# Mutating a nanobody against a cyanobacterial EVE domain protein

The starting design is a nanobody (VHH) that sits against helices and loops of an EVE domain-containing protein from Cyanophyceae. All structures and binding effects described here are computed predictions, and nothing has been measured.

Target sequence: MNYWLFQANPNYYRLLDAIKELQEMPWLVTRYAKEIAVGDGVLVWMSGENAGVYAIAEVIEPPQILKEISDLDYWLDPNKFKKNRLHVKIRFIRKLIGQPLRRFELKYDRTLQNLLVIRAPNSTNFKVTPQEWERVYQLKG

Starting nanobody: DVQLQESGGGLVQAGGSLRLSCAASGSISSLKSIGWWRQAPGKEREFVARIRSDGEINLADSVKGRFTISIDSAENTLALQMNRLKPEDTAVYYCFAFDGKDYWGQGTQVTVSS

Computed backbone of the complex, before any changes:
């Protein structure tokens, strides 16, 4: 079982509304397509001013090209959706909308301060160590 | 289910204006969003404009400054005012609504001649 972090920019996608209203959603895969598998854990990260982990999810369908998706209304400009690109489907396990793990809190956590999204936030998909995954569950489990 | 019916399409010269209307069978105020998409010949359907239930308006970059989207609550209709039309705006325009499920109109043809 591998662990991932998927990042969305709220200037392009209404992530908090999607987490609140959906049980499952597609997510663009730009890296690690051969490694991401069904059953893998996913930390859902919102970038920007209120950056942090807003949900815990699992991969429920492998990377595949999507022609139609159900979450287009959550895109501020749906024309920015990357058609004919690999996406995975995730299912939310825990929704943390009211109690996210905020970036400013994570910077003081000995384990989570090293998350790749904090150090180098230039990707949509990041690896997460088993220790980082376990730590998130200790804080929000 | 929400039923959507577009009207106001037609032929117009470049630089001209056209106003599209969309009538909804249920109250527009109960929708999460309502808006317009378009499909030009040989192209995929693309987003044009949307009003969300919180009042946020989103426009595609290609129509900003030229198109205005609005709701007439009394008539329960959505409008798209299209100004300074270009041949590139030629397409079938679809009314679209979302309330957790997608609803599409039948489309109305807009043709902009040079």
């Amino acid at each position: 079982m591998n662990y991932w972090l998927f990042q969305a920019n709220p200037n392009y996608y209404r992530l908090l509304d999607a987490i609140k209203e959906l049980q499952e959603m597609p997510w663009l895969v730009t890296r690690y397509a051969k490694e991401i598998a069904v059953g893998d854990g996913v930390l859902v990260w919102m970038s920007g001013e209120n950056a942090g982990v807003y949900a815990i999810a699992e991969v429920i369908e492998p990377p595949q090209i999507l022609k139609e998706i159900s979450d287009l209304d959550y895109w501020l400009d749906p024309n920015k959706f990357k058609k004919n690109r690999l996406h995975v489907k995730i299912r939310f396990i825990r929704k943390l909308i009211g109690q996210p793990l905020r970036r400013f809190e994570l910077k003081y956590d000995r384990t989570l301060q090293n998350l790749l999204v904090i150090r180098a936030p230039n990707s949509t998909n990041f690896k997460v160590t088993p220790q980082e995954w376990e730590r998130v569950y200790q804080l929000k489990g | 289910d929400v039923q959507l019916q577009e009207s106001g399409g037609g032929l117009v010269q470049a630089g001209g204006s056209l106003r599209l209307s969309c009538a909804a069978s249920g109250s527009i105020s109960s929708l999460k969003s309502i808006g317009w998409w378009r499909q030009a010949p040989g192209k995929e359907r693309e987003f044009v404009a949307r009003i969300r239930s919180d009042g946020e308006i989103n426009l595609a970059d290609s129509v900003k400054g030229r198109f205005t989207i609005s709701i007439d609550s009394a008539e329960n209709t959505l409008a798209l005012q299209m100004n300074r039309l270009k041949p590139e705006d030629t397409a079938v325009y679809y009314c679209f609504a979302f309330d957790g499920k997608d609803y599409w109109g039948q489309g109305t043809q807009v043709t902009v001649s040079s």

Numbering runs sequentially along each chain, not by an antibody scheme. In CDR1, K32 pairs with target E21 and S33 hydrogen-bonds to target D73. In CDR2, R50 and R52 also engage D73, while D54 and E56 pair with target R14. F98 in CDR3 rests against target D73 and Y74, and framework residues W37 and F47 cover target P78. Each trial mutates the incumbent, the best design so far, and is compared with it.

## Trial 1: F98Y, D99R, D102R

With F98Y, D99R and D102R in CDR3, the design outperforms the start in silico and becomes the incumbent. D102 makes no lasting contact, whereas the longer R102 hydrogen-bonds to the target backbone at I69 and S70 and lies against S70 and L72. Y98 keeps target D73 but leaves Y74, R99 stays unengaged, and binder R50 loses its salt bridge to D73. The added reach may explain the gain, though no mutation is isolated.

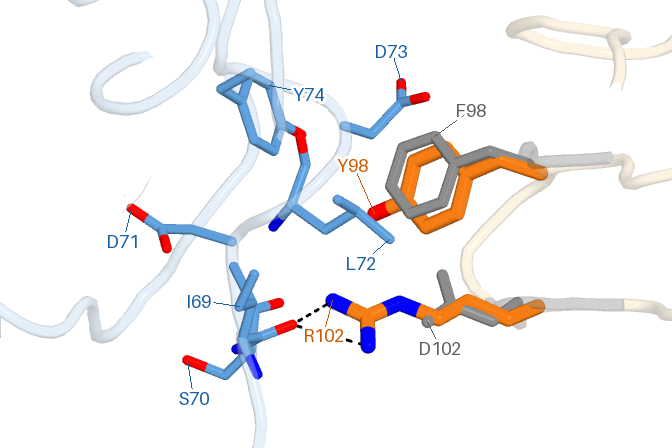
D102R and F98Y beside target I69 to Y74, with old side chains gray, new ones orange and target residues blue. Only one of the repeated predictions is pictured each time, with dashes for its possible hydrogen bonds; the text goes by what most predictions agree on, which may be fewer bonds.

## Trial 2: K32N, Y98K

K32N with Y98K is inferior by the score. The short, neutral N32 gives up the salt bridge to target E21. K98 gains one to target D73, but binder S33 loses its hydrogen bond and R52 its salt bridge to that aspartate, suggesting that the lysine displaces existing partners.

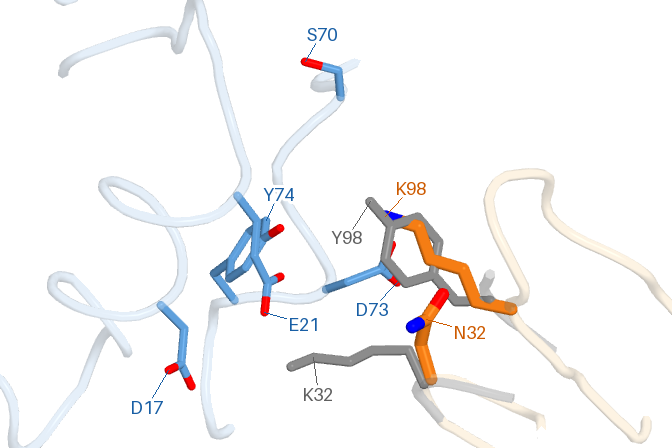
Y98K and K32N near target D17, E21, D73 and Y74.

## Trial 3: R50K, R102W

R50K and R102W make binding more likely, by the model, and both are carried forward. K50 restores the salt bridge to target D73, and its backbone hydrogen bonds go to target D73 and W75 instead of W75 and L76. W102 exchanges backbone hydrogen bonds for a broad ring laid against target L72 and D73. Either change could contribute.

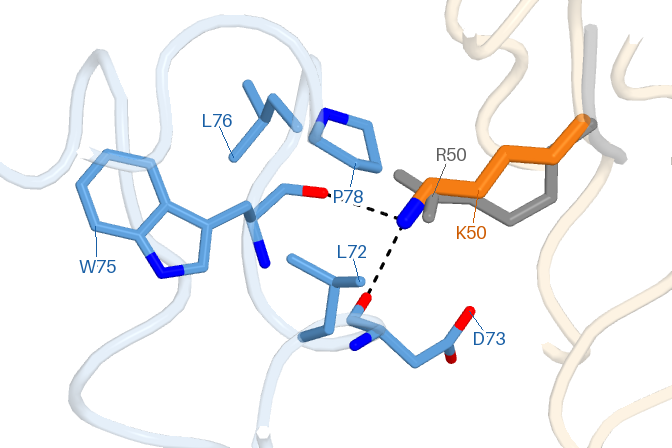
R50K among target D73, W75 and L76.

## Trial 4: R52E, E56S, Y98I

The combination R52E, E56S and Y98I underperforms heavily in silico, and the model cannot place it reliably. In the incumbent, R52 pairs with target D17 and D73, E56 pairs with target R14, and Y98 touches D73. A glutamate at 52 would plausibly repel both aspartates, although the other mutations may share the cost.

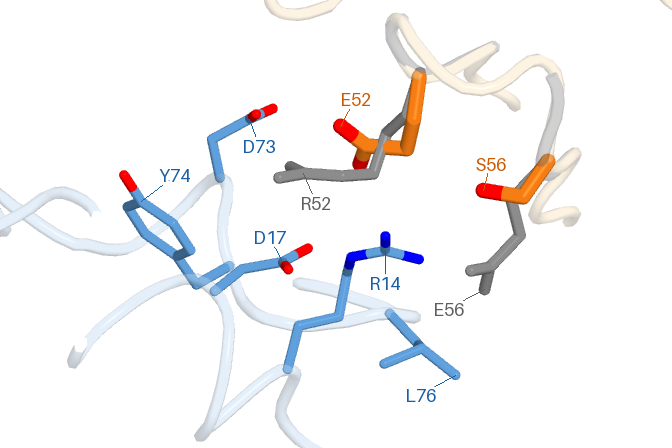
R52E and E56S laid onto the incumbent's pose, near target R14, D17 and D73.

## Trial 5: E56T, N58D

E56T and N58D leave the design less likely to bind, by the model. D58 keeps the contact with target L76 and gains a salt bridge to target R14, but T56 only grazes that arginine and binder D54 loses its bridge. The relocated charge apparently fails to replace the original arrangement.

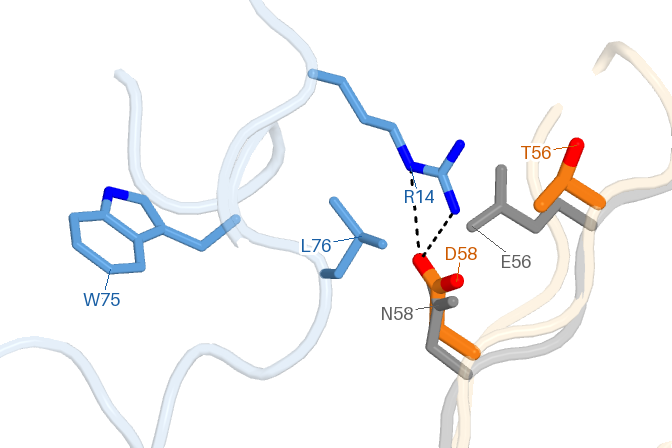
N58D and E56T beside target R14, W75 and L76.

## Trial 6: K50R, N58E, W102N

Together, K50R, N58E and W102N are far inferior by the score. R50 retains the lysine's polar bonds but brings positive charge near target R14. E58 leaves target L76 for R14, and N102 trades the ring's packing for a backbone hydrogen bond to target I69. Binder E44, F47 and D54 also lose interactions with target K83, D77 and R14, respectively, so the damage looks widespread.

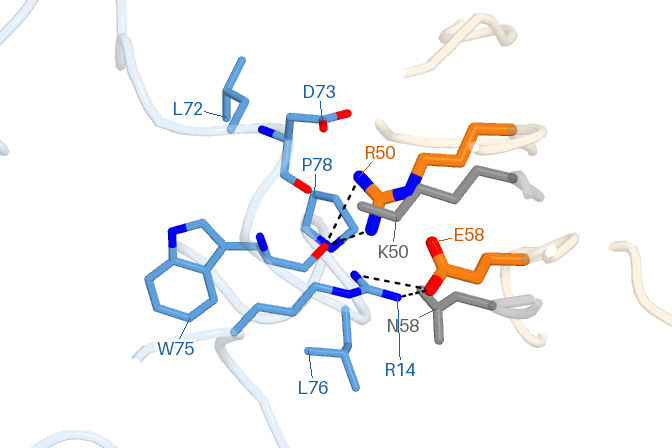
K50R and N58E near target R14, D73 and L76.

## Trial 7: D54L, E56M, N58D

The variant carrying D54L, E56M and N58D is much less likely to bind, by the model, and has no dependable pose. Hydrophobic side chains replace both CDR2 acids that pair with target R14, and an aspartate beside target L76 seems unable to compensate.

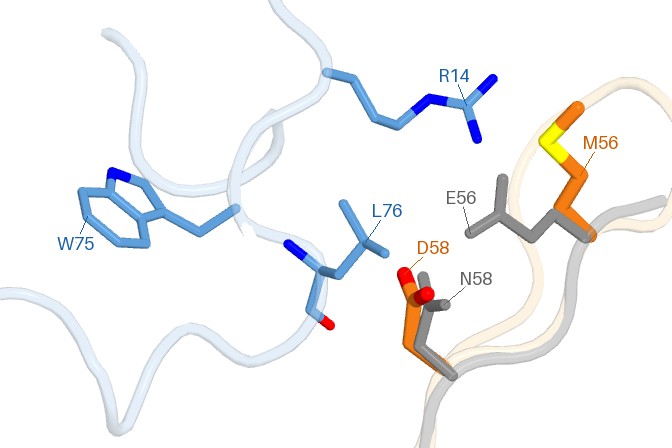
N58D and E56M superimposed on the incumbent's pose, near target R14 and L76.

## Trial 8: D54N, E56Y, Y98F

D54N, E56Y and Y98F jointly underperform in silico. Neutral N54 and Y56 let go of target R14, and binder R52 loses its bonds to target D17 and D73. F98 still touches D73, so the lost CDR2 charge pairs are a plausible cause.

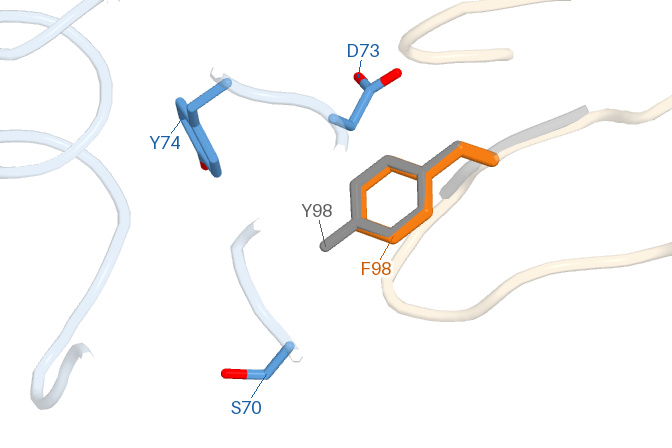
Y98F beside target S70, D73 and Y74.

## Trial 9: S33R, F96L

S33R with F96L proves greatly inferior by the score, and its placement is uncertain. The small S33 hydrogen-bonds to target D73, where arginine may not fit. F96 in CDR3 only brushes D73, but could matter to the nanobody's own structure.

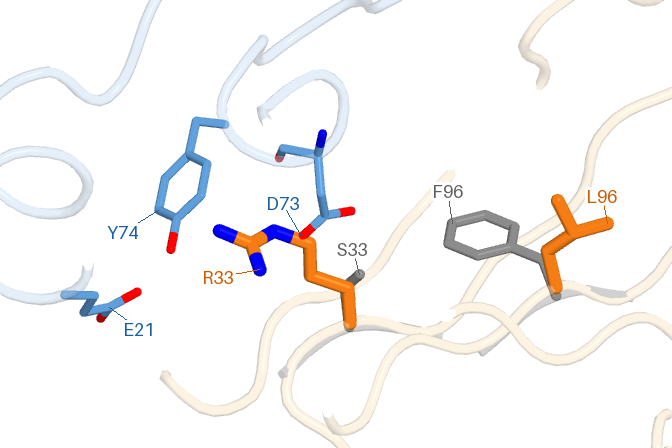
S33R and F96L laid onto the incumbent's pose, near target E21, D73 and Y74.

## Trial 10: K50F, E56Q

After K50F and E56Q, binding is far less likely, by the model, and no reliable complex emerges. Phenylalanine cannot reproduce the lysine's bonds to target D73 and W75, and glutamine lacks the charge that pairs with target R14.

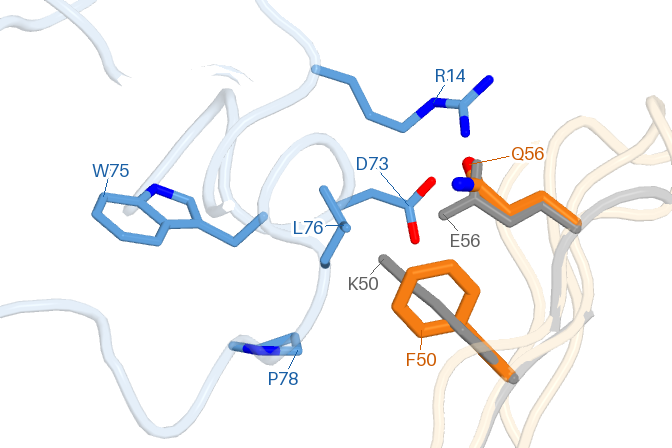
K50F and E56Q overlaid on the incumbent's pose, near target R14, D73 and W75.

## Trial 11: S33D, W102F

S33D and W102F underperform by a wide margin in silico, leaving the pose unresolved. D33 would put a negative charge beside target D73, probably repelling it, while F102 offers target L72 and D73 a smaller ring.

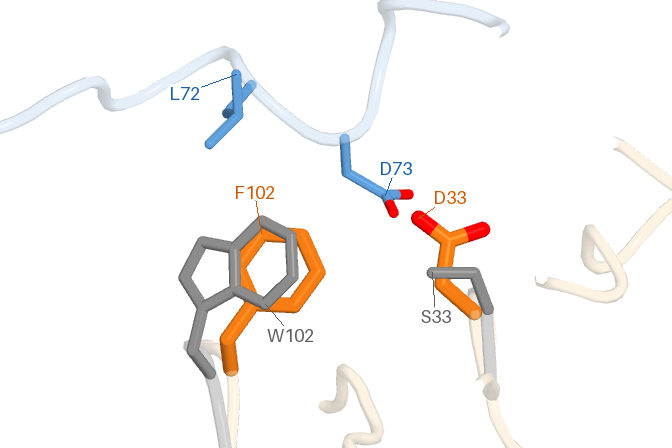
W102F and S33D laid onto the incumbent's pose, beside target L72 and D73.

## Trial 12: D54E, E56A, Y98Q

Combining D54E, E56A and Y98Q gives a design far inferior by the score, with no trustworthy placement. One acid facing target R14 is lengthened, the other is removed, and the ring against target D73 disappears. Their separate costs cannot be resolved here.

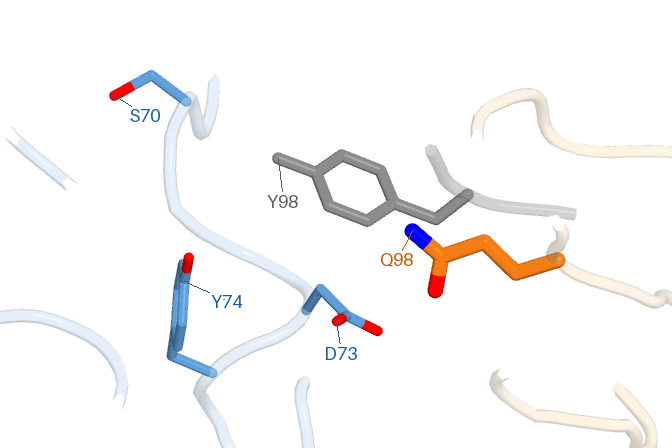
Y98Q near target S70, D73 and Y74.

## Trial 13: N58W

N58W alone underperforms severely in silico. Both side chains lie against target L76, so the contacts do not explain the drop. Tryptophan may be too bulky for this CDR2 site.

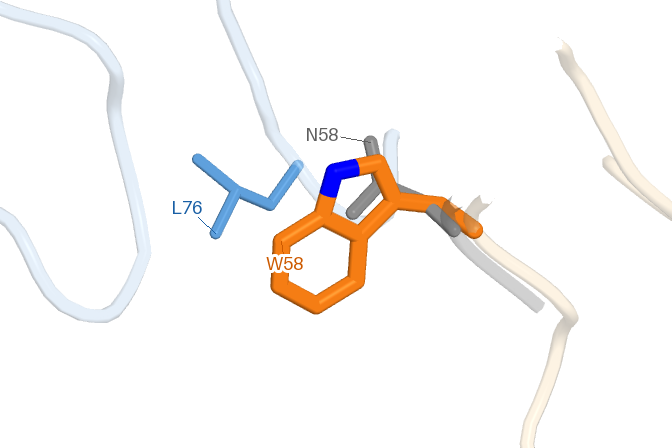
N58W against target L76.

## Trial 14: K50R, Y98F

The reversions K50R and Y98F make binding less likely, by the model. R50 keeps the lysine's bonds and adds one to the backbone of target L76, and F98 stays against target D73. Binder F47 does lose target D77, but the contacts otherwise offer little explanation.

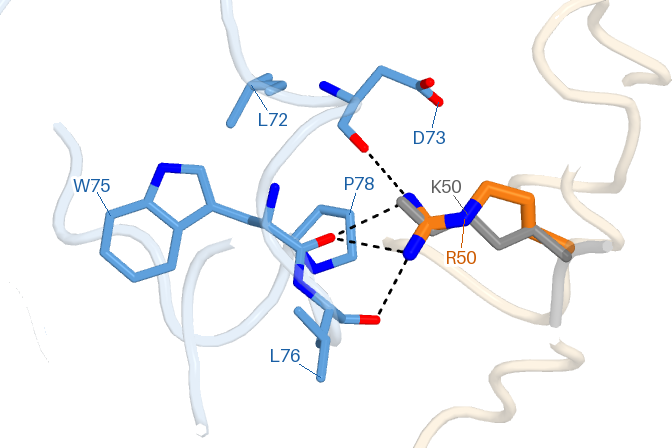
K50R among target D73, W75, L76 and P78.

## Trial 15: R52W

R52W is superior by the score and joins the incumbent. The arginine forms salt bridges with target D17 and D73, but sits close to the similarly charged target R14. Tryptophan gives up those bridges and lies against target R14 and Y74, while binder K32 gains contact with D17 and moves near R14. Aromatic packing and relief of repulsion at 52 probably outweigh the lost bonds.

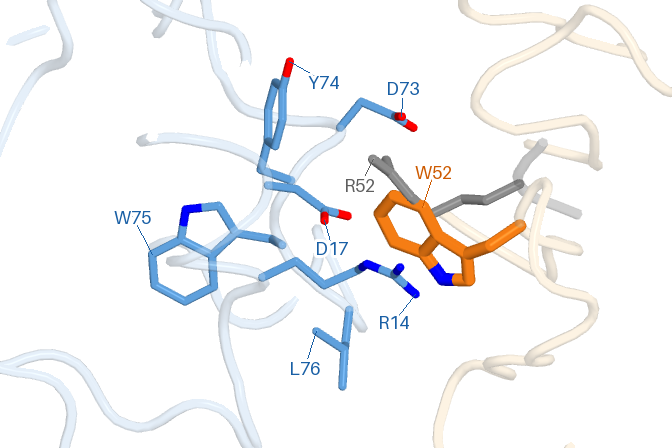
R52W near target R14, D17, D73 and Y74.

## Trial 16: Y98Q

On its own, Y98Q underperforms in silico. Glutamine still touches target D73, and binder W102 gains a hydrogen bond to it. However, binder S33 and K50 lose their hydrogen bonds to that residue, and K32 loses its packing with target D17. The tyrosine ring may therefore help position the surrounding interface.

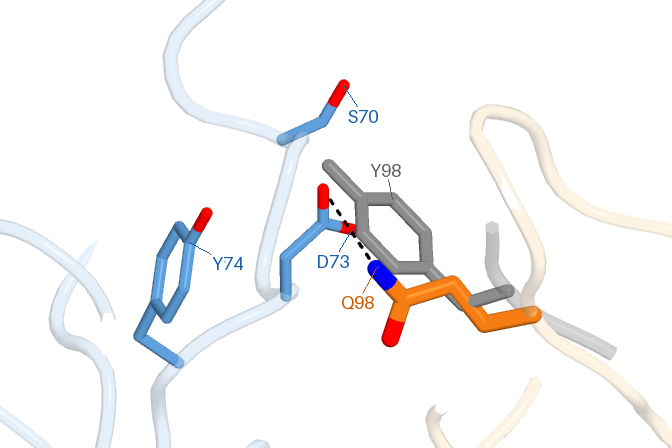
Y98Q beside target S70, D73 and Y74.

## Trial 17: E56S

E56S is about level by the score, and the incumbent stands. Serine scarcely reaches target R14, so the glutamate's salt bridge appears dispensable, at least with binder D54 and W52 present.

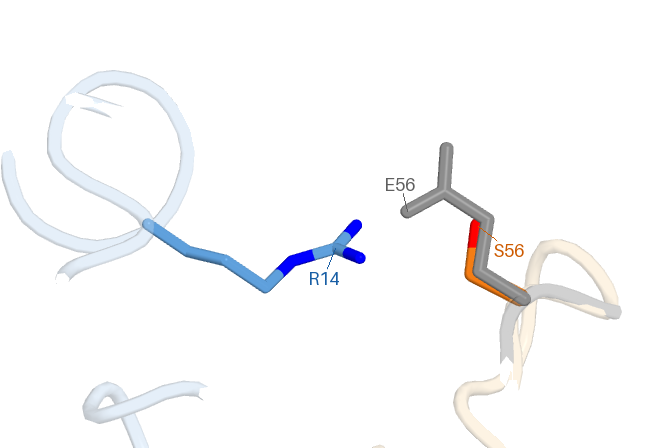
E56S beside target R14.

## The final design: R50K, R52W, F98Y, D99R, D102W

The best design comes from trial 15 and includes the mutations retained from trials 1 and 3. It far outperforms the start in silico, and its interface is predicted with confidence.

Final nanobody: DVQLQESGGGLVQAGGSLRLSCAASGSISSLKSIGWWRQAPGKEREFVAKIWSDGEINLADSVKGRFTISIDSAENTLALQMNRLKPEDTAVYYCFAYRGKWYWGQGTQVTVSS

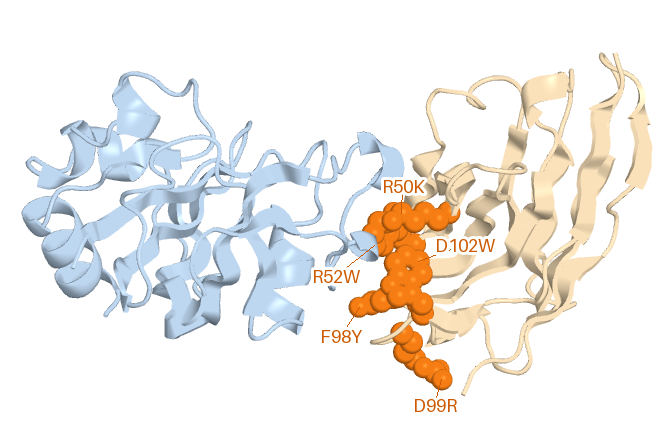
The final complex, with the target pale blue, the binder pale orange and side chains that differ from the start as orange spheres.

The predictions favor a binder that surrounds target D73 with a small hydrogen-bond donor at 33, a lysine at 50 that also reaches the backbone, and aromatic rings at 98 and 102. Beside target R14, they favor tryptophan over arginine at 52 and appear to prefer aspartate at 54, while 56 tolerates serine. A compact asparagine at 58 suits target L76. Binder K32 pairs with target D17 and E21, framework W37 and F47 cover target P78, and framework E44 and D61 pair with target K83 and K80.

The clearest changes to avoid, because they are tested alone, are tryptophan at 58 and glutamine at 98. Combined mutations also argue, less directly, against charged residues at 33, an acid at 52, phenylalanine at 50, and removing both acids that face target R14. An extra salt bridge is not enough in itself: variants that gain one while disturbing established contacts around target D73 or R14 are predicted to bind less well.